The target is acyl-coenzyme A thioesterase THEM4.

Target sequence: MDLSLPNPSWSKDMRLLFDQFMKKSEDGSWKHLPSYKNKFSRRIEDIKVFFPDAKLIKEKISQAQLFPRNFEEGLGFEYAMFHNHAEDRTVCIFQGGPYLQGAPGFLHGGAIATMIDSTLGMTALIAGGIVMTANLNINFKRPIPLCSVVVINSQVDKVEGRKLFLSCNIRSVDEQTLYSEATSLFVKLDPEKSLT

Starting binder sequence: DELEKLIKFMKRLAPVLIKELKKDDPDIEVKSIIITPGKKKSTGSDFVLLTITFKDGDVYEVATWNDEDGNLLVWFFSN

Structure prediction before any mutation:
């Protein structure tokens, strides 16, 4: 089951925004990112034999195995991500459920930070391969109401050698409210040396 | 020249991917193979998308580009 597809817990706003991005994806500029590993990732070692000079990027763990995907439907993190290669930009549409409450009626700051890190991390992974977060700075400007829908927009601002500088913001569906901003530095890892 | 190398790589990759998929499903039929060049805004670097569409409606998409260190990166999207 793809946890990044519509389910009954999605509000009207969430579903409409998902449909808008699916429409944007029809010309190939945007790509919906599923919650499970693609079929080629299971065969990457077999494919790599034929292309030893290529670095084939894959997720280490399926999104379906990550804790944000493992709440009961509607109670935690409901989200879908879309990526644009030309812009090095990832958009996450996100509806935070009641188990993510911090202050009464509002999302926990840790839940917000989790989605910021997830969206930035996906953007960095696609742009640079295996990376580690070296720095994450979040400015929480306004509290996010529970069960509201927000848009997390993350992009690569610049690349300097092994360093990827990213920024992101969280806005309401109508873009009139800025909830949070973030900047981050990611550093590319050499898989052969990351454990030494 | 960089773009030409990326396109050539994708032309080599496509038949290998189809061969690997046929190991699990020998009867799959390719409907189209499309190679689309582009430029990354963040670096100005070329990238190339490979889109394989099958008659059953499945679509497989792969992106390739060179990073700042000259490594050839390949990202596989799921359908």
């Amino acid at each position: 089951m793809d946890l990044s597809l519509p389910n009954p817990s999605w509000s009207k706003d969430m579903r409409l925004l998902f449909d808008q991005f699916m429409k944007k994806s029809e010309d190939g500029s945007w790509k919906h990112l599923p919650s499970y590993k693609n079929k080629f990732s299971r065969r990457i070692e077999d494919i790599k034999v034929f292309f030893p000079d290529a670095k084939l990027i894959k997720e280490k763990i399926s999104q379906a195995q990550l804790f944000p995907r493992n709440f009961e439907e509607g109670l935690g993190f409901e989200y879908a991500m879309f990526h644009n290669h030309a812009e090095d930009r990832t958009v996450c549409i996100f509806q935070g459920g009641p188990y993510l409450q911090g202050a009464p009626g509002f999302l926990h700051g840790g839940a917000i930070a989790t989605m910021i890190d997830s969206t930035l991390g996906m953007t960095a992974l696609i742009a640079g391969g295996i990376v580690m977060t070296a720095n994450l700075n979040i400015n929480f400007k306004r509290p996010i109401p529970l069960c509201s829908v927000v848009v997390i927009n993350s992009q690569v601002d610049k690349v300097e050698g092994r360093k990827l500088f990213l920024s992101c913001n969280i806005r309401s569906v109508d873009e009139q409210t800025l909830y949070s901003e973030a900047t981050s530095l990611f550093v590319k890892l050499d898989p052969e040396k990351s454990l030494t | 020249d960089e773009l030409e190398k990326l396109i050539k790589f994708m032309k080599r990759l496509a038949p290998v991917l189809i061969k690997e998929l046929k190991k699990d499903d020998p009867d799959i039929e390719v409907k189209s193979i499309i190679i689309t060049p582009g430029k990354k805004k963040s670096t100005g670097s070329d990238f190339v998308l490979l889109t394989i569409t099958f008659k059953d409606g499945d679509v497989y998409e792969v992106a390739t580009w060179n990073d700042e260190d000259g490594n050839l990166l390949v990202w596989f999207f799921s359908n």

All structures and effects on binding described here were computed, and none has been tested by experiment.

The first step was K40E, in the binder's first strand, where the lysine formed a salt bridge with target D88. The mutant was predicted to grip the target less firmly than the starting design and was dropped. It had no reliable modeled pose, plausibly because glutamate turned an attraction to D88 into repulsion.

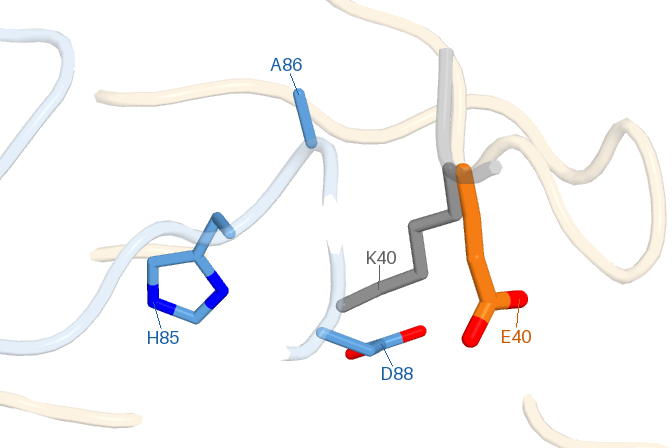
K40E laid onto the earlier design's pose near target H85, A86 and D88, with the old side chain gray, the new one orange and target residues blue. These views use one predicted model apiece and draw its polar contacts as dashes; a bond that most other predictions lack is treated as absent in the text.

Next came three strand mutations, K39E, Y60K and W75F. Binder K39 had grazed target A86, Y60 had hydrogen-bonded to target K39 and lain against F40, and W75 had touched target I57, L125 and I126. Together they weakened the predicted interaction and were discarded. No dependable pose emerged to show which was responsible.

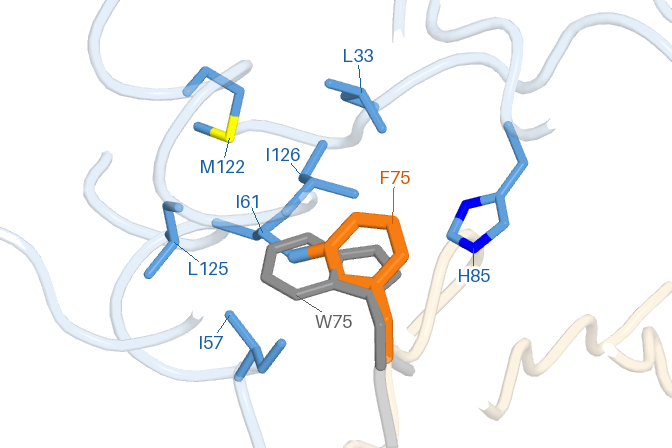
W75F with target I57, M122, L125 and I126.

W75F was then paired with S42R, in a loop where serine hydrogen-bonded to target D88 and touched V156. The predicted verdict on binding: improved, making this the working design. R42 formed a salt bridge with D88, while F75 kept the tryptophan's hydrophobic partners. Charge pairing may have helped, though neither mutation was tested alone.

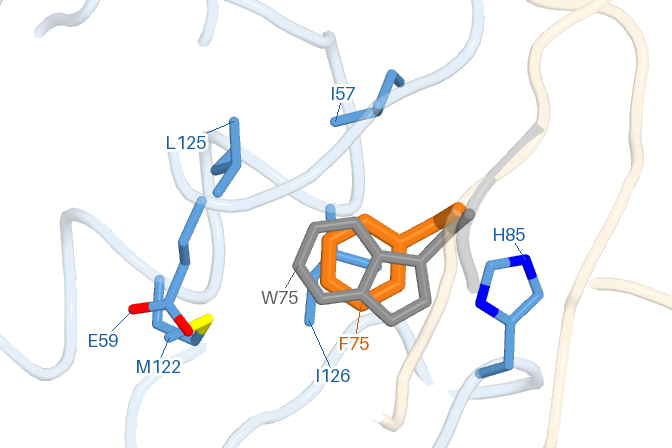
W75F with target I57, L125 and I126.

F9M, L13F and L17R altered the binder's helix, where F9 touched target F51 and A54, L13 touched F51, and L17 touched F40 and I47. This binder was expected to hold the target less firmly than the working design and was set aside. The pose shifted: M9 kept only F51, F13 reached I44 and F50 as well, and R17 made only glancing contacts. Arginine probably suited that hydrophobic patch poorly.

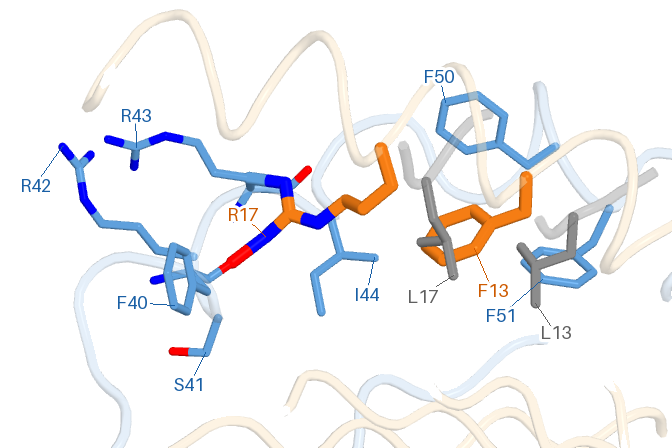
L17R and L13F with target F40, R43, I44, F50 and F51.

L49W enlarged a second-strand residue that only brushed target G28 and K31. It made the computed interaction neither appreciably stronger nor weaker, so leucine stayed. The indole lay against target K31 and H85, but binder A63 lost H85 and binder F77 lost K31, so gains and losses may have canceled.

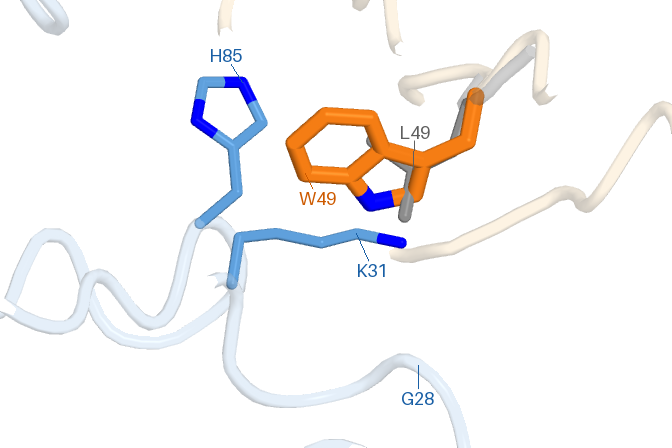
L49W with target G28, K31 and H85.

The following step combined E20K, R42Y and S78K. Binder E20 sat against target R43 and I47, near the like-charged D46; R42 paired with target D88; and S78 made a backbone hydrogen bond to target N38. Predicted binding worsened greatly, and the set was rejected. No trustworthy pose remained. Tyrosine could not preserve the D88 salt bridge, but either new lysine might also have hurt.

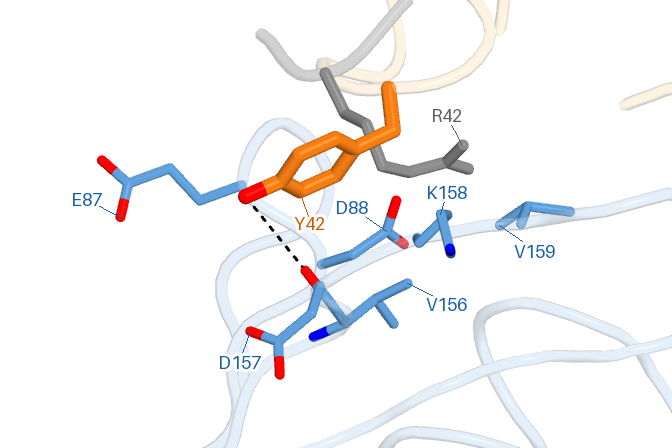
R42Y with target E87, D88 and V156.

A63L, W65H and L72K changed the third and fourth strands. Binder A63 touched target H85, W65 touched H85, I126 and A127, and L72 touched A54 while pairing backbones with K55. The resulting binder was predicted to grip more firmly and became the working design. L63 stayed on H85, H65 hydrogen-bonded to the I126 backbone, and K72 reached target D53. Salt bridges also appeared from binder R12 to D53 and from binder D69 to target K188. These polar contacts may explain the shared gain.

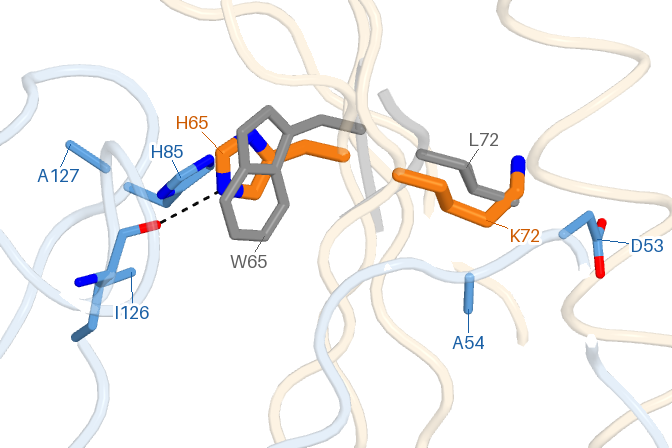
L72K and W65H with target D53, A54, H85, I126 and A127.

F76L shrank a fourth-strand residue that touched target I44, I57 and E59 and paired backbones with K58. The modeled interaction became weaker, so phenylalanine was retained. Leucine touched only target F40 and I44, and the bridge from binder R12 to target D53 disappeared. The aromatic ring likely filled this site better.

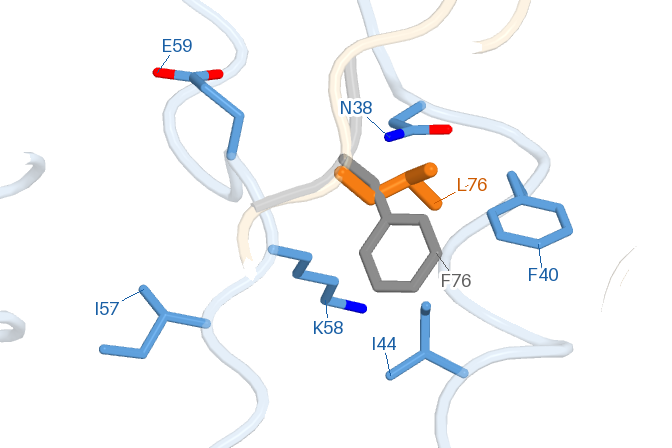
F76L with target F40, I44, I57 and E59.

F9L and D67N followed. In the helix, F9 contacted target F51, D53 and A54; in the third strand, D67 formed a salt bridge with target K188. The computed verdict was worsened binding, and neither was kept. L9 held only F51, and the neutral N67 scarcely reached K188. Lost packing, lost charge pairing or both could have been responsible.

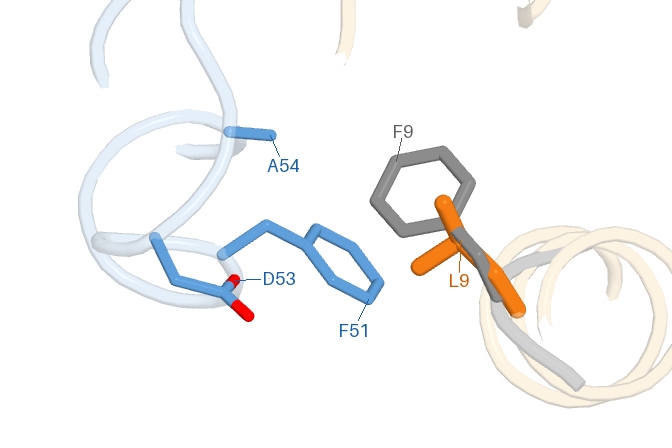
F9L with target F51, D53 and A54.

L21M, H65A and V74Q were tried together. Binder L21 rested on target F40, H65 touched target H85 and A127 and bonded to the I126 backbone, and V74 paired backbones with target L56 and K58 while touching I57. The predicted grip was far looser, and the working design stood. The pose moved, leaving all three new residues with little or no steady contact. Losing the backbone pairing at position 74 may have been especially costly.

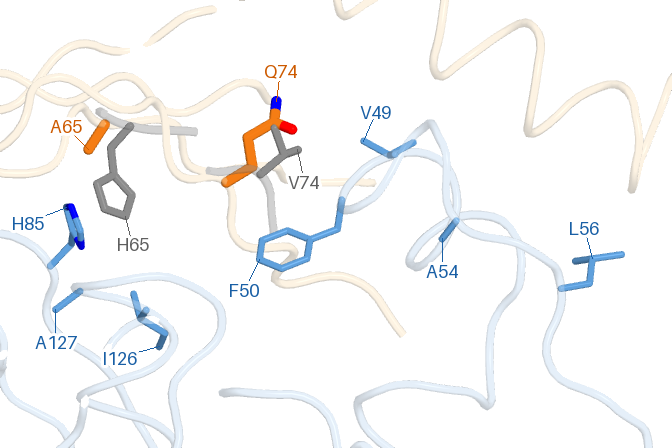
V74Q and H65A with target F50, L56, H85 and I126.

Another step joined D24W, F76W and S78I. Binder D24 formed a salt bridge with target R43, F76 lay against target I44, I57 and E59, and S78 made a backbone hydrogen bond to target Y36. The trio weakened the expected interaction and was not adopted. W24 touched target R42 and R43, W76 touched I44 and I47, and I78 touched F40. Added bulk apparently did not repay the lost salt bridge and backbone bonds.

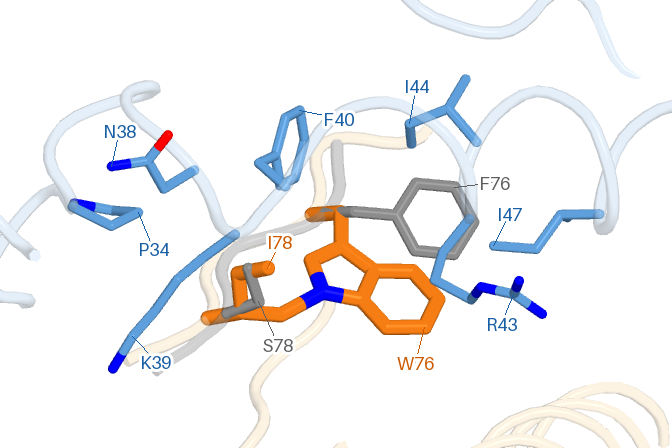
F76W and S78I with target F40, I44 and I47.

F75W and S78E came next. Binder F75 by then touched target L56, K58, I61, L125 and I126, and S78 still bonded to target Y36. Modeled binding worsened sharply, so both were abandoned. W75 kept L125 and I126 but traded its other partners for I57, while E78 touched target Y36 and N38 and bonded to the K39 backbone. Phenylalanine may fit better at position 75, though the glutamate could equally have been at fault.

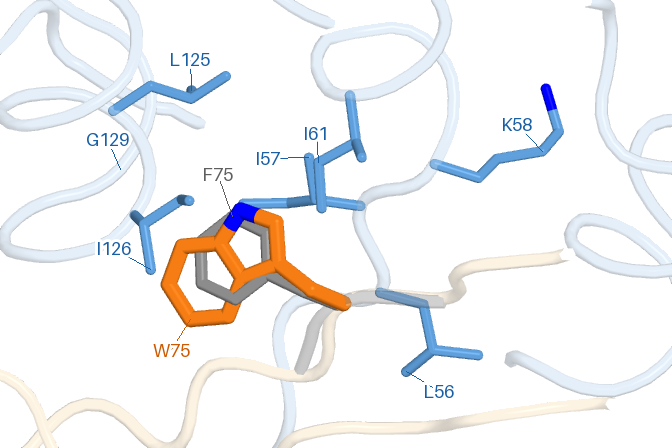
F75W with target L56, I57, L125 and I126.

L49W was tried again, now on a design carrying L63, H65 and K72, in which L49 had no steady target contact. This binder was predicted to hold on more firmly and became the working design. W49 lay against target K31, and binder V74 paired backbones with target K55. Unlike before, the indole left target H85 to position 63, suggesting that its value depended on its neighbors.

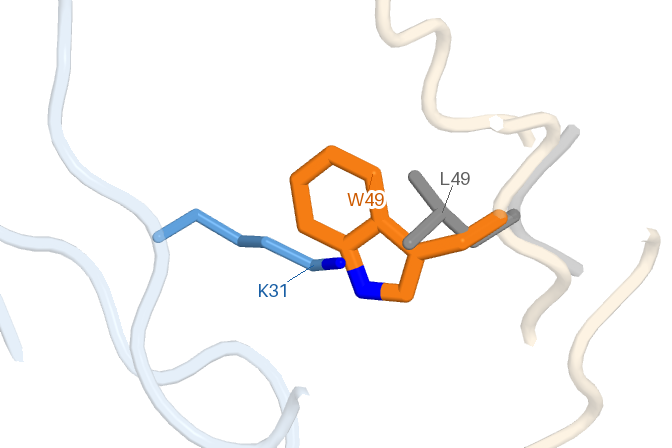
L49W with target K31.

F77P changed a loop residue near the binder's C-terminus that touched target L33, P34 and I126. It strengthened the predicted interaction and was carried forward. Proline only skimmed L33 and P34, so its own contacts did not explain the gain. Elsewhere, binder F54, D56 and D58 engaged target K39, with D56 forming a salt bridge. A more constrained backbone may have favored that arrangement.

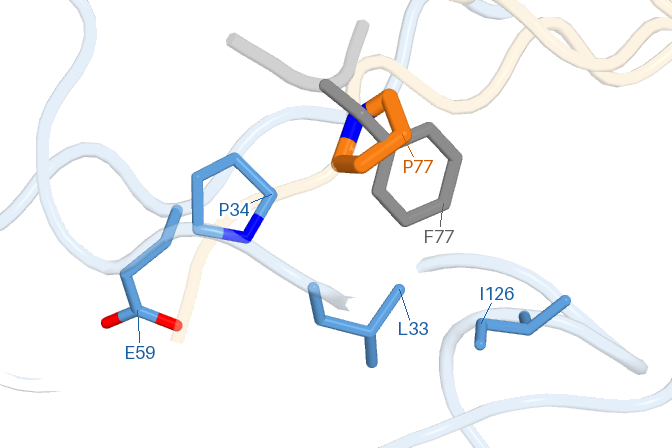
F77P with target L33, P34 and I126.

L73D put a charge in the fourth strand, where leucine rested on target K55 and G128. The predicted verdict on binding: worsened, so leucine remained. Aspartate hardly contacted K55 despite their opposite charges, and binder F54 and D58 lost their packing against target K39. The site probably favored nonpolar contact with the lysine's hydrocarbon stem.

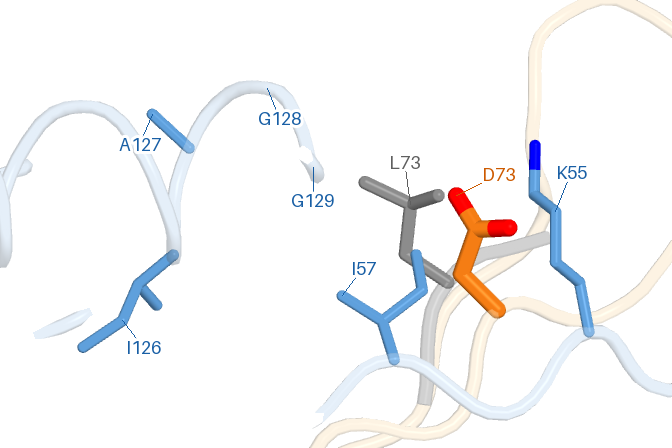
L73D with target K55 and G128.

E20A, F47T and W49Y made three side chains smaller. Binder E20 touched target R43 and I47, F47 touched target H85 and A86, and W49 touched target K31. The mutant was expected to grip far less firmly and was not kept. A20 lost I47, T47 hydrogen-bonded to H85 but lost A86, and Y49 touched K31 and H85. Binder V59 and Y60 also let go of target K37. Lost packing may have outweighed any relief of repulsion between E20 and target D46.

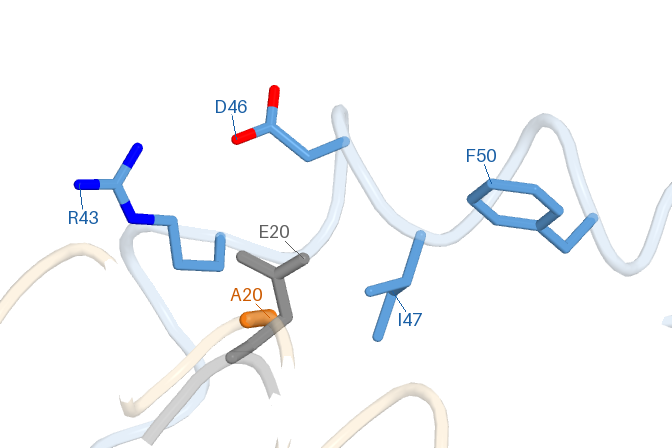
E20A with target R43, D46 and I47.

The best design overall carried S42R, L49W, A63L, W65H, L72K, W75F and F77P. It was predicted to bind far better than the start, with a confidently modeled interface.

Final binder sequence: DELEKLIKFMKRLAPVLIKELKKDDPDIEVKSIIITPGKKKRTGSDFVWLTITFKDGDVYEVLTHNDEDGNKLVFFPSN

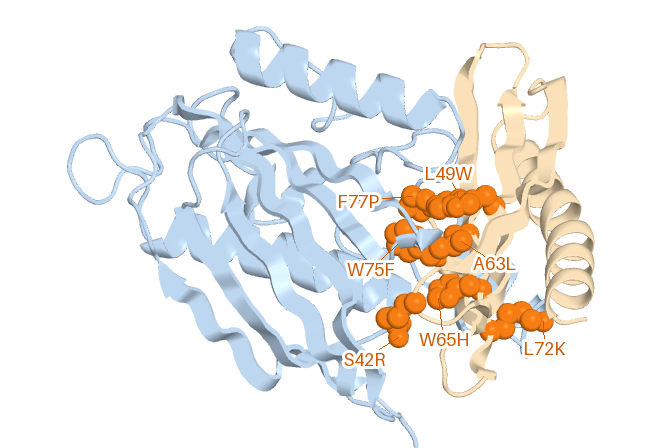
The whole final complex, with the target pale blue, the binder pale orange and side chains that differ from the start as orange spheres.

For this target, the predictions favor a binder whose fourth strand pairs backbones with target K55 and I57 through positions 72, 74 and 76. Along that strand they favor leucine at 73, phenylalanine at 76 and, less certainly, phenylalanine at 75 against target M122 and I126, followed by proline at 77. Hydrophobic helix residues 9, 13, 16 and 21 cover target F40, I47 and F51. Binder F47, L63 and H65 surround target H85, and in that setting tryptophan is preferred at 49, against target K31.

Around this packing, the models favor complementary charges: basic residues at 40 and 42 for target D88 and at 12 and 72 for D53, and acidic residues at 24 for R43, at 56 and 58 for K39, and at 67 and 69 for K188. The clearest changes to avoid, each tested alone, are glutamate at 40, aspartate at 73 and leucine at 76. Arginine at 17, glutamine at 74 and replacements of S78 are also suspect, though they were tried only alongside other mutations.